Q: The target is limonene-1,2-epoxide hydrolase from Nocardia seriolae.

Target sequence: MSTTPETRTVIENYIRAMLARFDTTAPITQEVHGVLADGDRAVAEWTTRATTAAGEEYVNDVVITFRVTGGRIAEAREHFDTAYAARLLFNAG

Starting nanobody, numbered sequentially along the chain: DVQLVESGGGLVQPGGSLRLSCAASESFFLPGMMAWYRQGPGEQRELVAVIFTETDSAYADSVKGRFTISRDNAKNMVYLLMSNLRPEDTAVYYCNRIGARPWGQGTQVTVSS

The predicted pose of the binder on its target:
């Protein structure tokens, strides 16, 4: 059973590990705005920024909801503008 | 690389099917955009499919209608179901998070004519 402080710690550790896996010299950044936790649930917010090789800017706000069980993330769901992301990845023109 | 292990490749006849798997040792996939790429002989690595959420994905035009990307966040797995395979699908297939390193060893898919 996860308490609010335990849940917050799990998510904060996850975010730290995730950020460490990105190439920090690449034109991709993650600006974390915060973590809210209540019982075994949490929400994290951040902004992803990137620049394509052609100089196009990608800026997308991300909200992720989590459920923590036994000190582990049991569920995570990402919410962001996926149509926008697809256009930039594939140049859907 | 030991962080990402692609598997499920092999030799298949045209028109055949394969399911590729991508395993990560930890919650590397969550959250974010996971993708499959491929690299044919003498070619640049190209993006084949991306999954944004468990239900939202996008594909390169060359594979639309034939390939399906999916993921199981609980198991830290990403899959690529390939159907109606063609000789031009022959390549080493790699998975990764968009924008991340390192790359795994990949899994070879060979479609013999």
């Amino acid at each position: 059973m996860s308490t609010t402080p335990e849940t917050r710690t799990v998510i904060e550790n996850y975010i730290r590990a995730m950020l460490a896996r990105f190439d920090t010299t690449a034109p991709i950044t993650q600006e974390v705005h915060g973590v809210l936790a209540d019982g075994d649930r949490a929400v994290a917010e951040w902004t992803t920024r990137a620049t394509t090789a052609a100089g196009e800017e990608y800026v997308n706000d991300v909200v992720i909801t989590f459920r923590v069980t036994g000190g582990r993330i049991a569920e995570a769901r990402e919410h962001f503008d996926t149509a926008y992301a697809a256009r930039l990845l594939f140049n859907a023109g | 690389d030991v962080q990402l292990v692609e598997s499920g490749g092999g030799l298949v006849q045209p028109g055949g099917s394969l399911r590729l798997s991508c395993a990560a040792s930890e919650s590397f996939f969550l959250p974010g955009m996971m993708a499959w790429y491929r690299q044919g002989p003498g070619e640049q690595r190209e993006l084949v499919a991306v999954i944004f959420t468990e239900t939202d994905s996008a594909y390169a035009d060359s594979v639309k209608g034939r390939f399906t990307i999916s993921r199981d966040n609980a198991k830290n797995m990403v899959y690529l179901l390939m159907s109606n395979l063609r000789p031009e699908d022959t390549a080493v297939y790699y998975c990764n998070r968009i924008g991340a390193r390192p790359w795994g060893q990949g899994t070879q898919v060979t479609v013999s004519s």

A: All structures and binding outcomes here are computed predictions, and none has been measured.

Q: What does the binder substitution E54->Y do in CDR2?

A: Predicted binding is essentially unchanged, so the starting design remains the baseline. E54 has no steady contact, and the tyrosine only grazes target A76 and R77. Elsewhere, several contacts drop out, including binder R101's salt bridge to target D23.

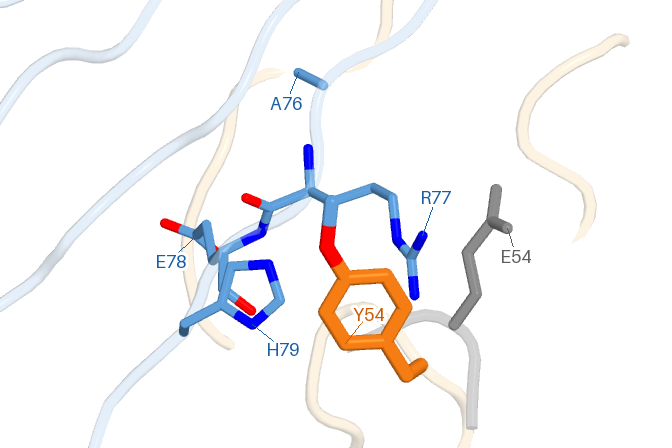
E54->Y beside target A76, R77, E78 and H79, with the old side chain gray, the new one orange and target residues blue. Throughout, dashed lines are the polar contacts of just the one model drawn; a bond that most other predictions lack is treated as absent in the text.

Q: And Y59->R, also in CDR2?

A: It leaves predicted binding about the same and is not kept. Both side chains merely brush target F90, so this position probably contributes little.

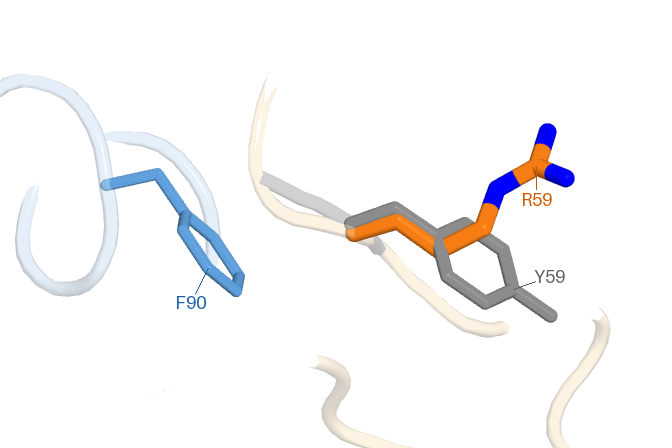
Y59->R beside target F90.

Q: What about S27->M and G32->H in CDR1, with R101->D in CDR3?

A: Predicted binding holds level, and the baseline stays. Neither residue at 27 makes steady contact. H32 loses glycine's backbone hydrogen bond to target E78, and reversing the charge at 101 removes the salt bridge to target D23. Both links appear dispensable here.

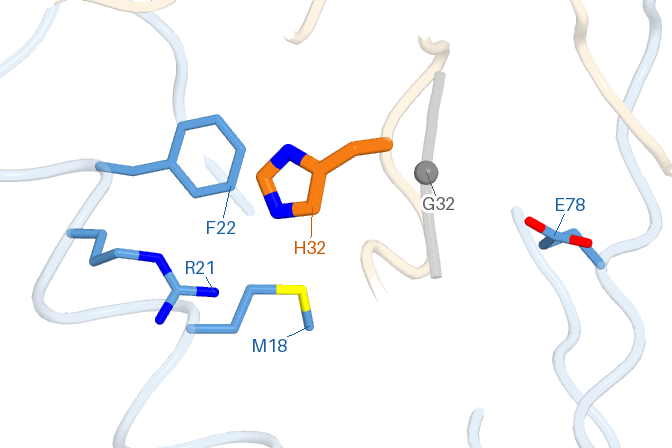
G32->H with target M18, R21, F22 and E78.

Q: How does G99->I fare in CDR3?

A: There is no real change in predicted binding, so it is dropped. Isoleucine adds hydrophobic packing against target I28, which glycine hardly reaches, but binder F28 leaves target R21. The gain and loss may cancel.

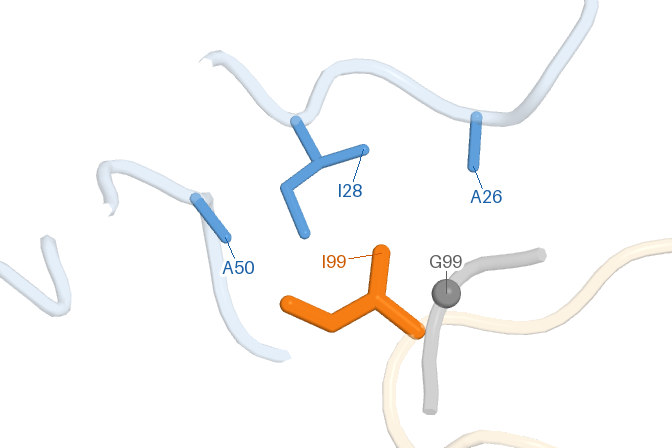
G99->I with target A26, I28 and A50.

Q: Suppose F52->Y in CDR2 comes with I98->L and G99->S in CDR3?

A: Predicted binding is greatly reduced, and the set is discarded. In the baseline, F52 rests against target F80, T82, A85, A86 and L89, and I98 also meets target L89. The variant has no reliably modelled position on the target. A hydroxyl might suit this mostly nonpolar patch poorly, but no single substitution can be blamed.

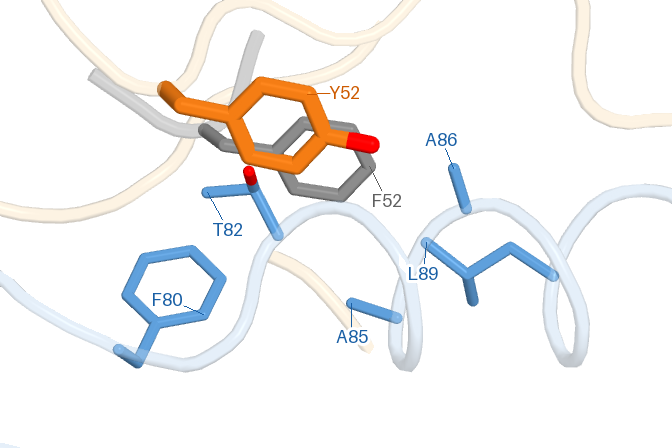
F52->Y with target F80, T82, A85, A86 and L89.

Q: What happens with P31->A, A58->P and R97->K, one in each CDR?

A: Predicted binding barely moves, and none is retained. The small A31 gives up proline's contacts with target Y14, I64 and E78 and meets target A76 instead. Perhaps in compensation, P58 adds target A86 to its contact with target F90, and K97 settles against target M18.

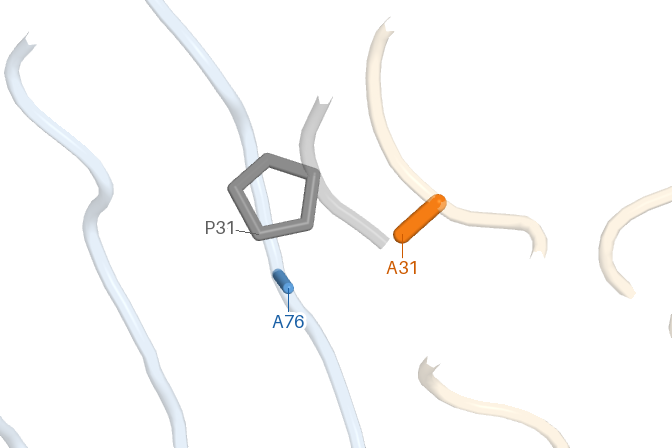
P31->A near target A76, with the old binder laid onto the new pose.

Q: What comes of P31->F, G32->L and F52->R?

A: Predicted binding is plainly reduced, so the baseline stands. The binder shifts: F31 lies along target residues I73 to A76, while L32 takes over proline's former partners. R52 hydrogen-bonds to the backbone of target E78 but loses target A85, A86 and L89. Binder V50 also leaves target L89, and binder D56 loses its hydrogen bond to target T82. A charge beside this nonpolar patch may be costly, though its effect is not isolated.

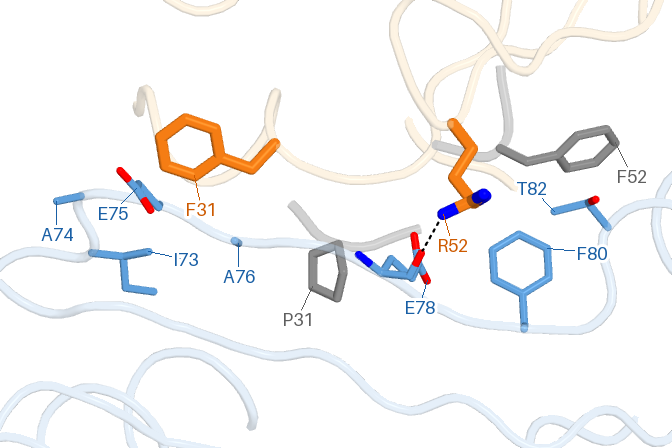
F52->R and P31->F with target I73 to A76, E78, F80 and T82.

Q: Does D56->E in CDR2 matter?

A: Predicted binding stays much the same, and aspartate remains. The longer glutamate still touches and hydrogen-bonds to target T82, so either acid seems to serve.

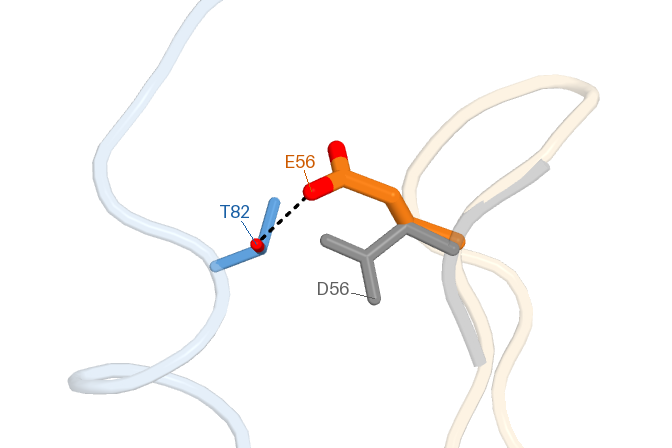
D56->E beside target T82.

Q: What about L30->G and M33->F in CDR1, with F52->L?

A: The trio leaves predicted binding effectively unchanged and is set aside. G30 preserves the hydrogen bond to target Y14, which uses the binder's backbone. L52 retains only target F80 and T82, while F33 extends methionine's contact with target F80 to A85 and L89. One ring may be standing in for the other.

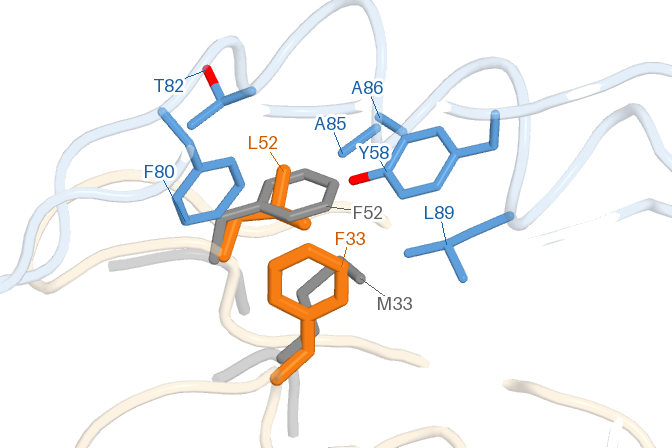
F52->L and M33->F with target Y58, F80, T82, A85, A86 and L89.

Q: And L30->V, P31->Y and R101->H?

A: Again predicted binding is about level, and the baseline is unaltered. V30 loses the hydrogen bond to target Y14. Y31 trades proline's contacts for packing on target I73 and A76, plus a hydrogen bond to the I73 backbone. H101 replaces the salt bridge with a backbone hydrogen bond to target R21.

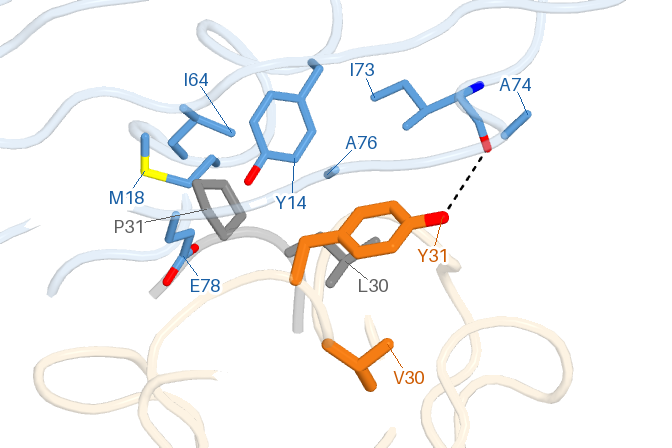
P31->Y and L30->V with target Y14, M18, I64, I73, A74, A76 and E78.

Q: How does a round of S27->T, D56->T and Y59->F turn out?

A: No meaningful change appears in predicted binding, and these are not adopted. Positions 27 and 59 stay peripheral. T56 still touches target T82 without hydrogen-bonding to it, suggesting that this bond is optional.

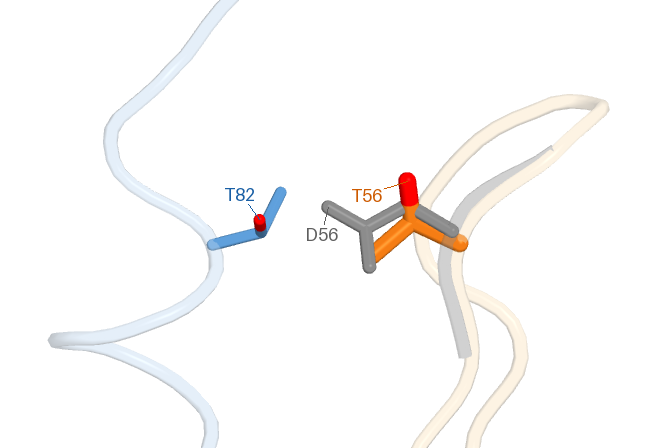
D56->T beside target T82.

Q: What if P31->F, F52->L and E54->Y come together?

A: Predicted binding is greatly improved, and this becomes the baseline. F31 lays its ring against target Y14, I73 and A76. L52 keeps only target T82, but neighboring binder T53 now meets target F80. Previously out of contact, position 54 packs against target R77, and its backbone hydrogen-bonds to target E78. Binder R97 also gains a hydrogen bond to target Y14.

Each substitution has appeared earlier without a gain, so the benefit probably depends on the combination. The smaller leucine may let CDR2 settle against the target's strand.

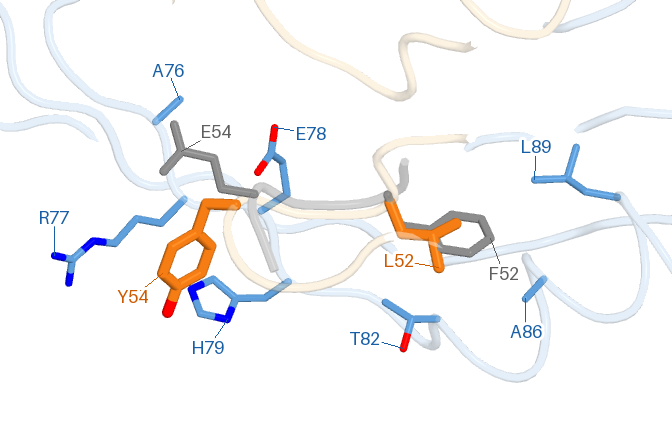
F52->L and E54->Y with target A76 to H79, T82, A86 and L89.

Q: From there, what do F28->Y in CDR1, L52->I and Y59->V do?

A: They leave predicted binding sharply reduced and are rejected. Y28 keeps target M18 but swaps target R21 for Y14 and A17. I52 adds target F80 and A86, and V59 stays marginal. However, binder T53 and Y54 lose their packing and hydrogen bond, respectively, with target E78. Isoleucine's branching near the backbone might disturb CDR2, though the other substitutions could contribute.

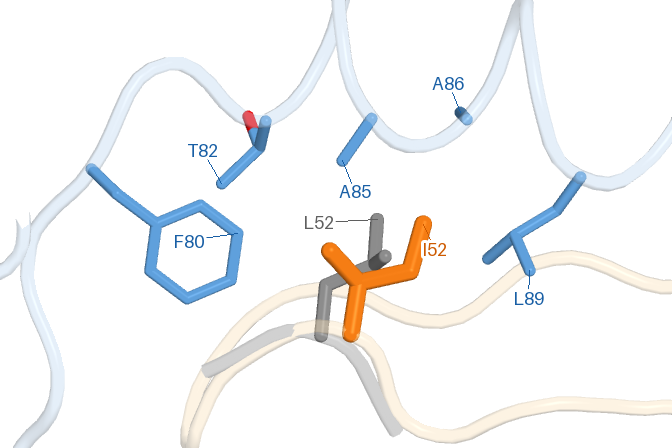
L52->I with target F80, T82, A85, A86 and L89.

Q: And Y54->P alone?

A: Predicted binding is clearly reduced, so tyrosine stays. Proline only skims target A76 and E78, losing both the packing on target R77 and the backbone hydrogen bond to E78. Its missing amide hydrogen and restricted backbone probably suit this strand contact poorly.

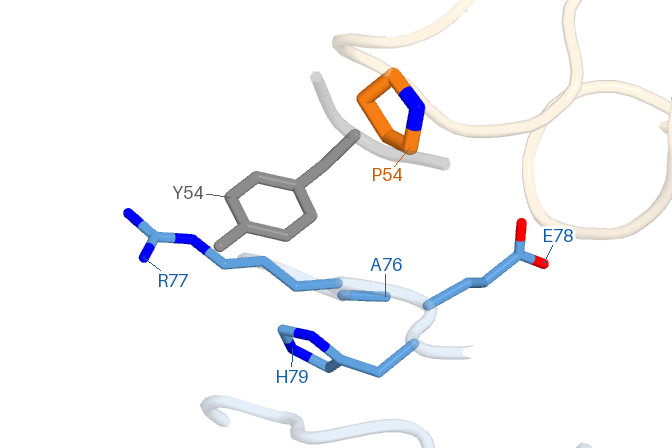
Y54->P with target A76, R77, E78 and H79.

Q: What does M34->P do in CDR1?

A: Predicted binding is greatly improved, giving a new baseline. Neither residue has steady target contact, so the effect is presumably indirect, with proline reshaping or stiffening the loop. Binder F31 leaves target I73 and A76 and now sits among target Y14, M18, W46, I64, F66 and E78, a largely hydrophobic pocket suited to an aromatic ring. Binder S27 gains a hydrogen bond to target Y14, and binder L30 packs against that same tyrosine.

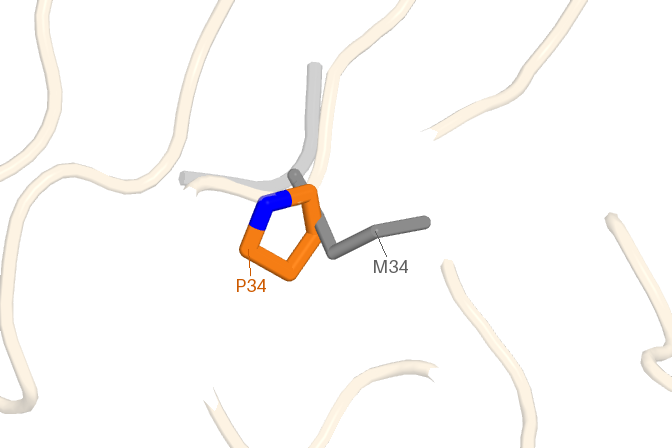
M34->P, with no target residue close enough to be drawn.

Q: What about F31->P, restoring the starting residue?

A: Predicted binding is strongly reduced, so phenylalanine is retained. Proline still touches target Y14, I64 and F66 and gains other contacts, but loses target M18, W46 and E78. Binder S27 and L30 also lose their contacts with target Y14. In this version of the loop, the larger ring seems needed to fill the pocket.

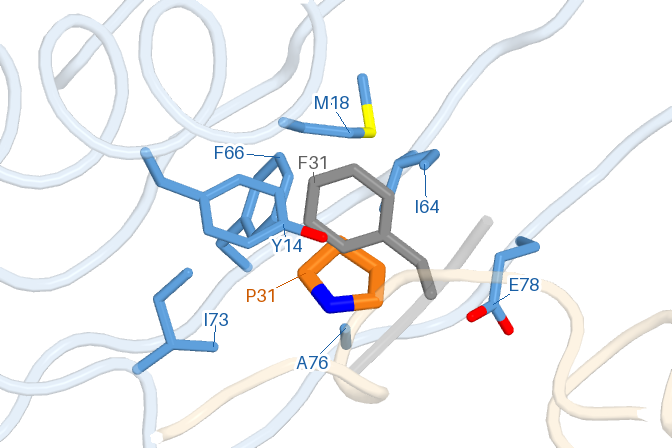
F31->P with target Y14, M18, I64, F66, I73, A76 and E78.

Q: Which design is best overall?

A: The one carrying P31->F, M34->P, F52->L and E54->Y. Its modelled interface is confident, and predicted binding is greatly improved over the start.

Final sequence: DVQLVESGGGLVQPGGSLRLSCAASESFFLFGMPAWYRQGPGEQRELVAVILTYTDSAYADSVKGRFTISRDNAKNMVYLLMSNLRPEDTAVYYCNRIGARPWGQGTQVTVSS

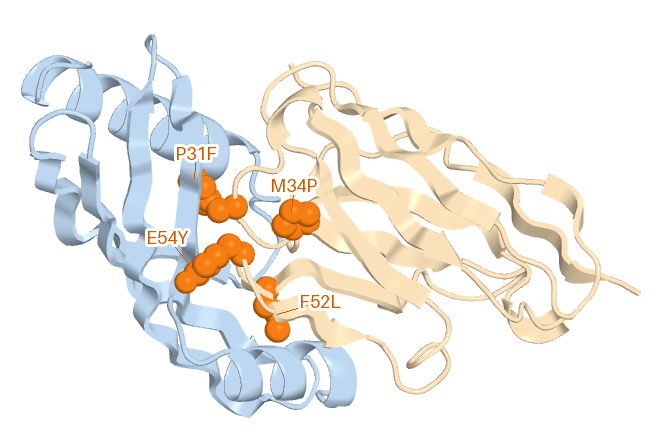
The final complex, with the target pale blue, the binder pale orange and side chains differing from the start as orange spheres.

Q: So what does this target want from a binder?

A: The predictions favor phenylalanine at binder 31, in the pocket around target Y14, M18, W46, I64 and F66, apparently positioned by proline at 34. In CDR2 they favor leucine at 52 together with tyrosine at 54, which lies against target R77 and H79 and bonds through its backbone to target E78.

Nonpolar binder residues M33, L47, V50, A58, A60 and I98 cover target F80, L89 and F90, while binder R71 pairs with target E78. Positions 27, 56, 59 and 101 appear tolerant, at least in the starting design.

The predictions argue against proline at 54, or at 31 once P34 is present. Tyrosine, arginine and isoleucine at 52 also warrant caution, although each appears only alongside other substitutions.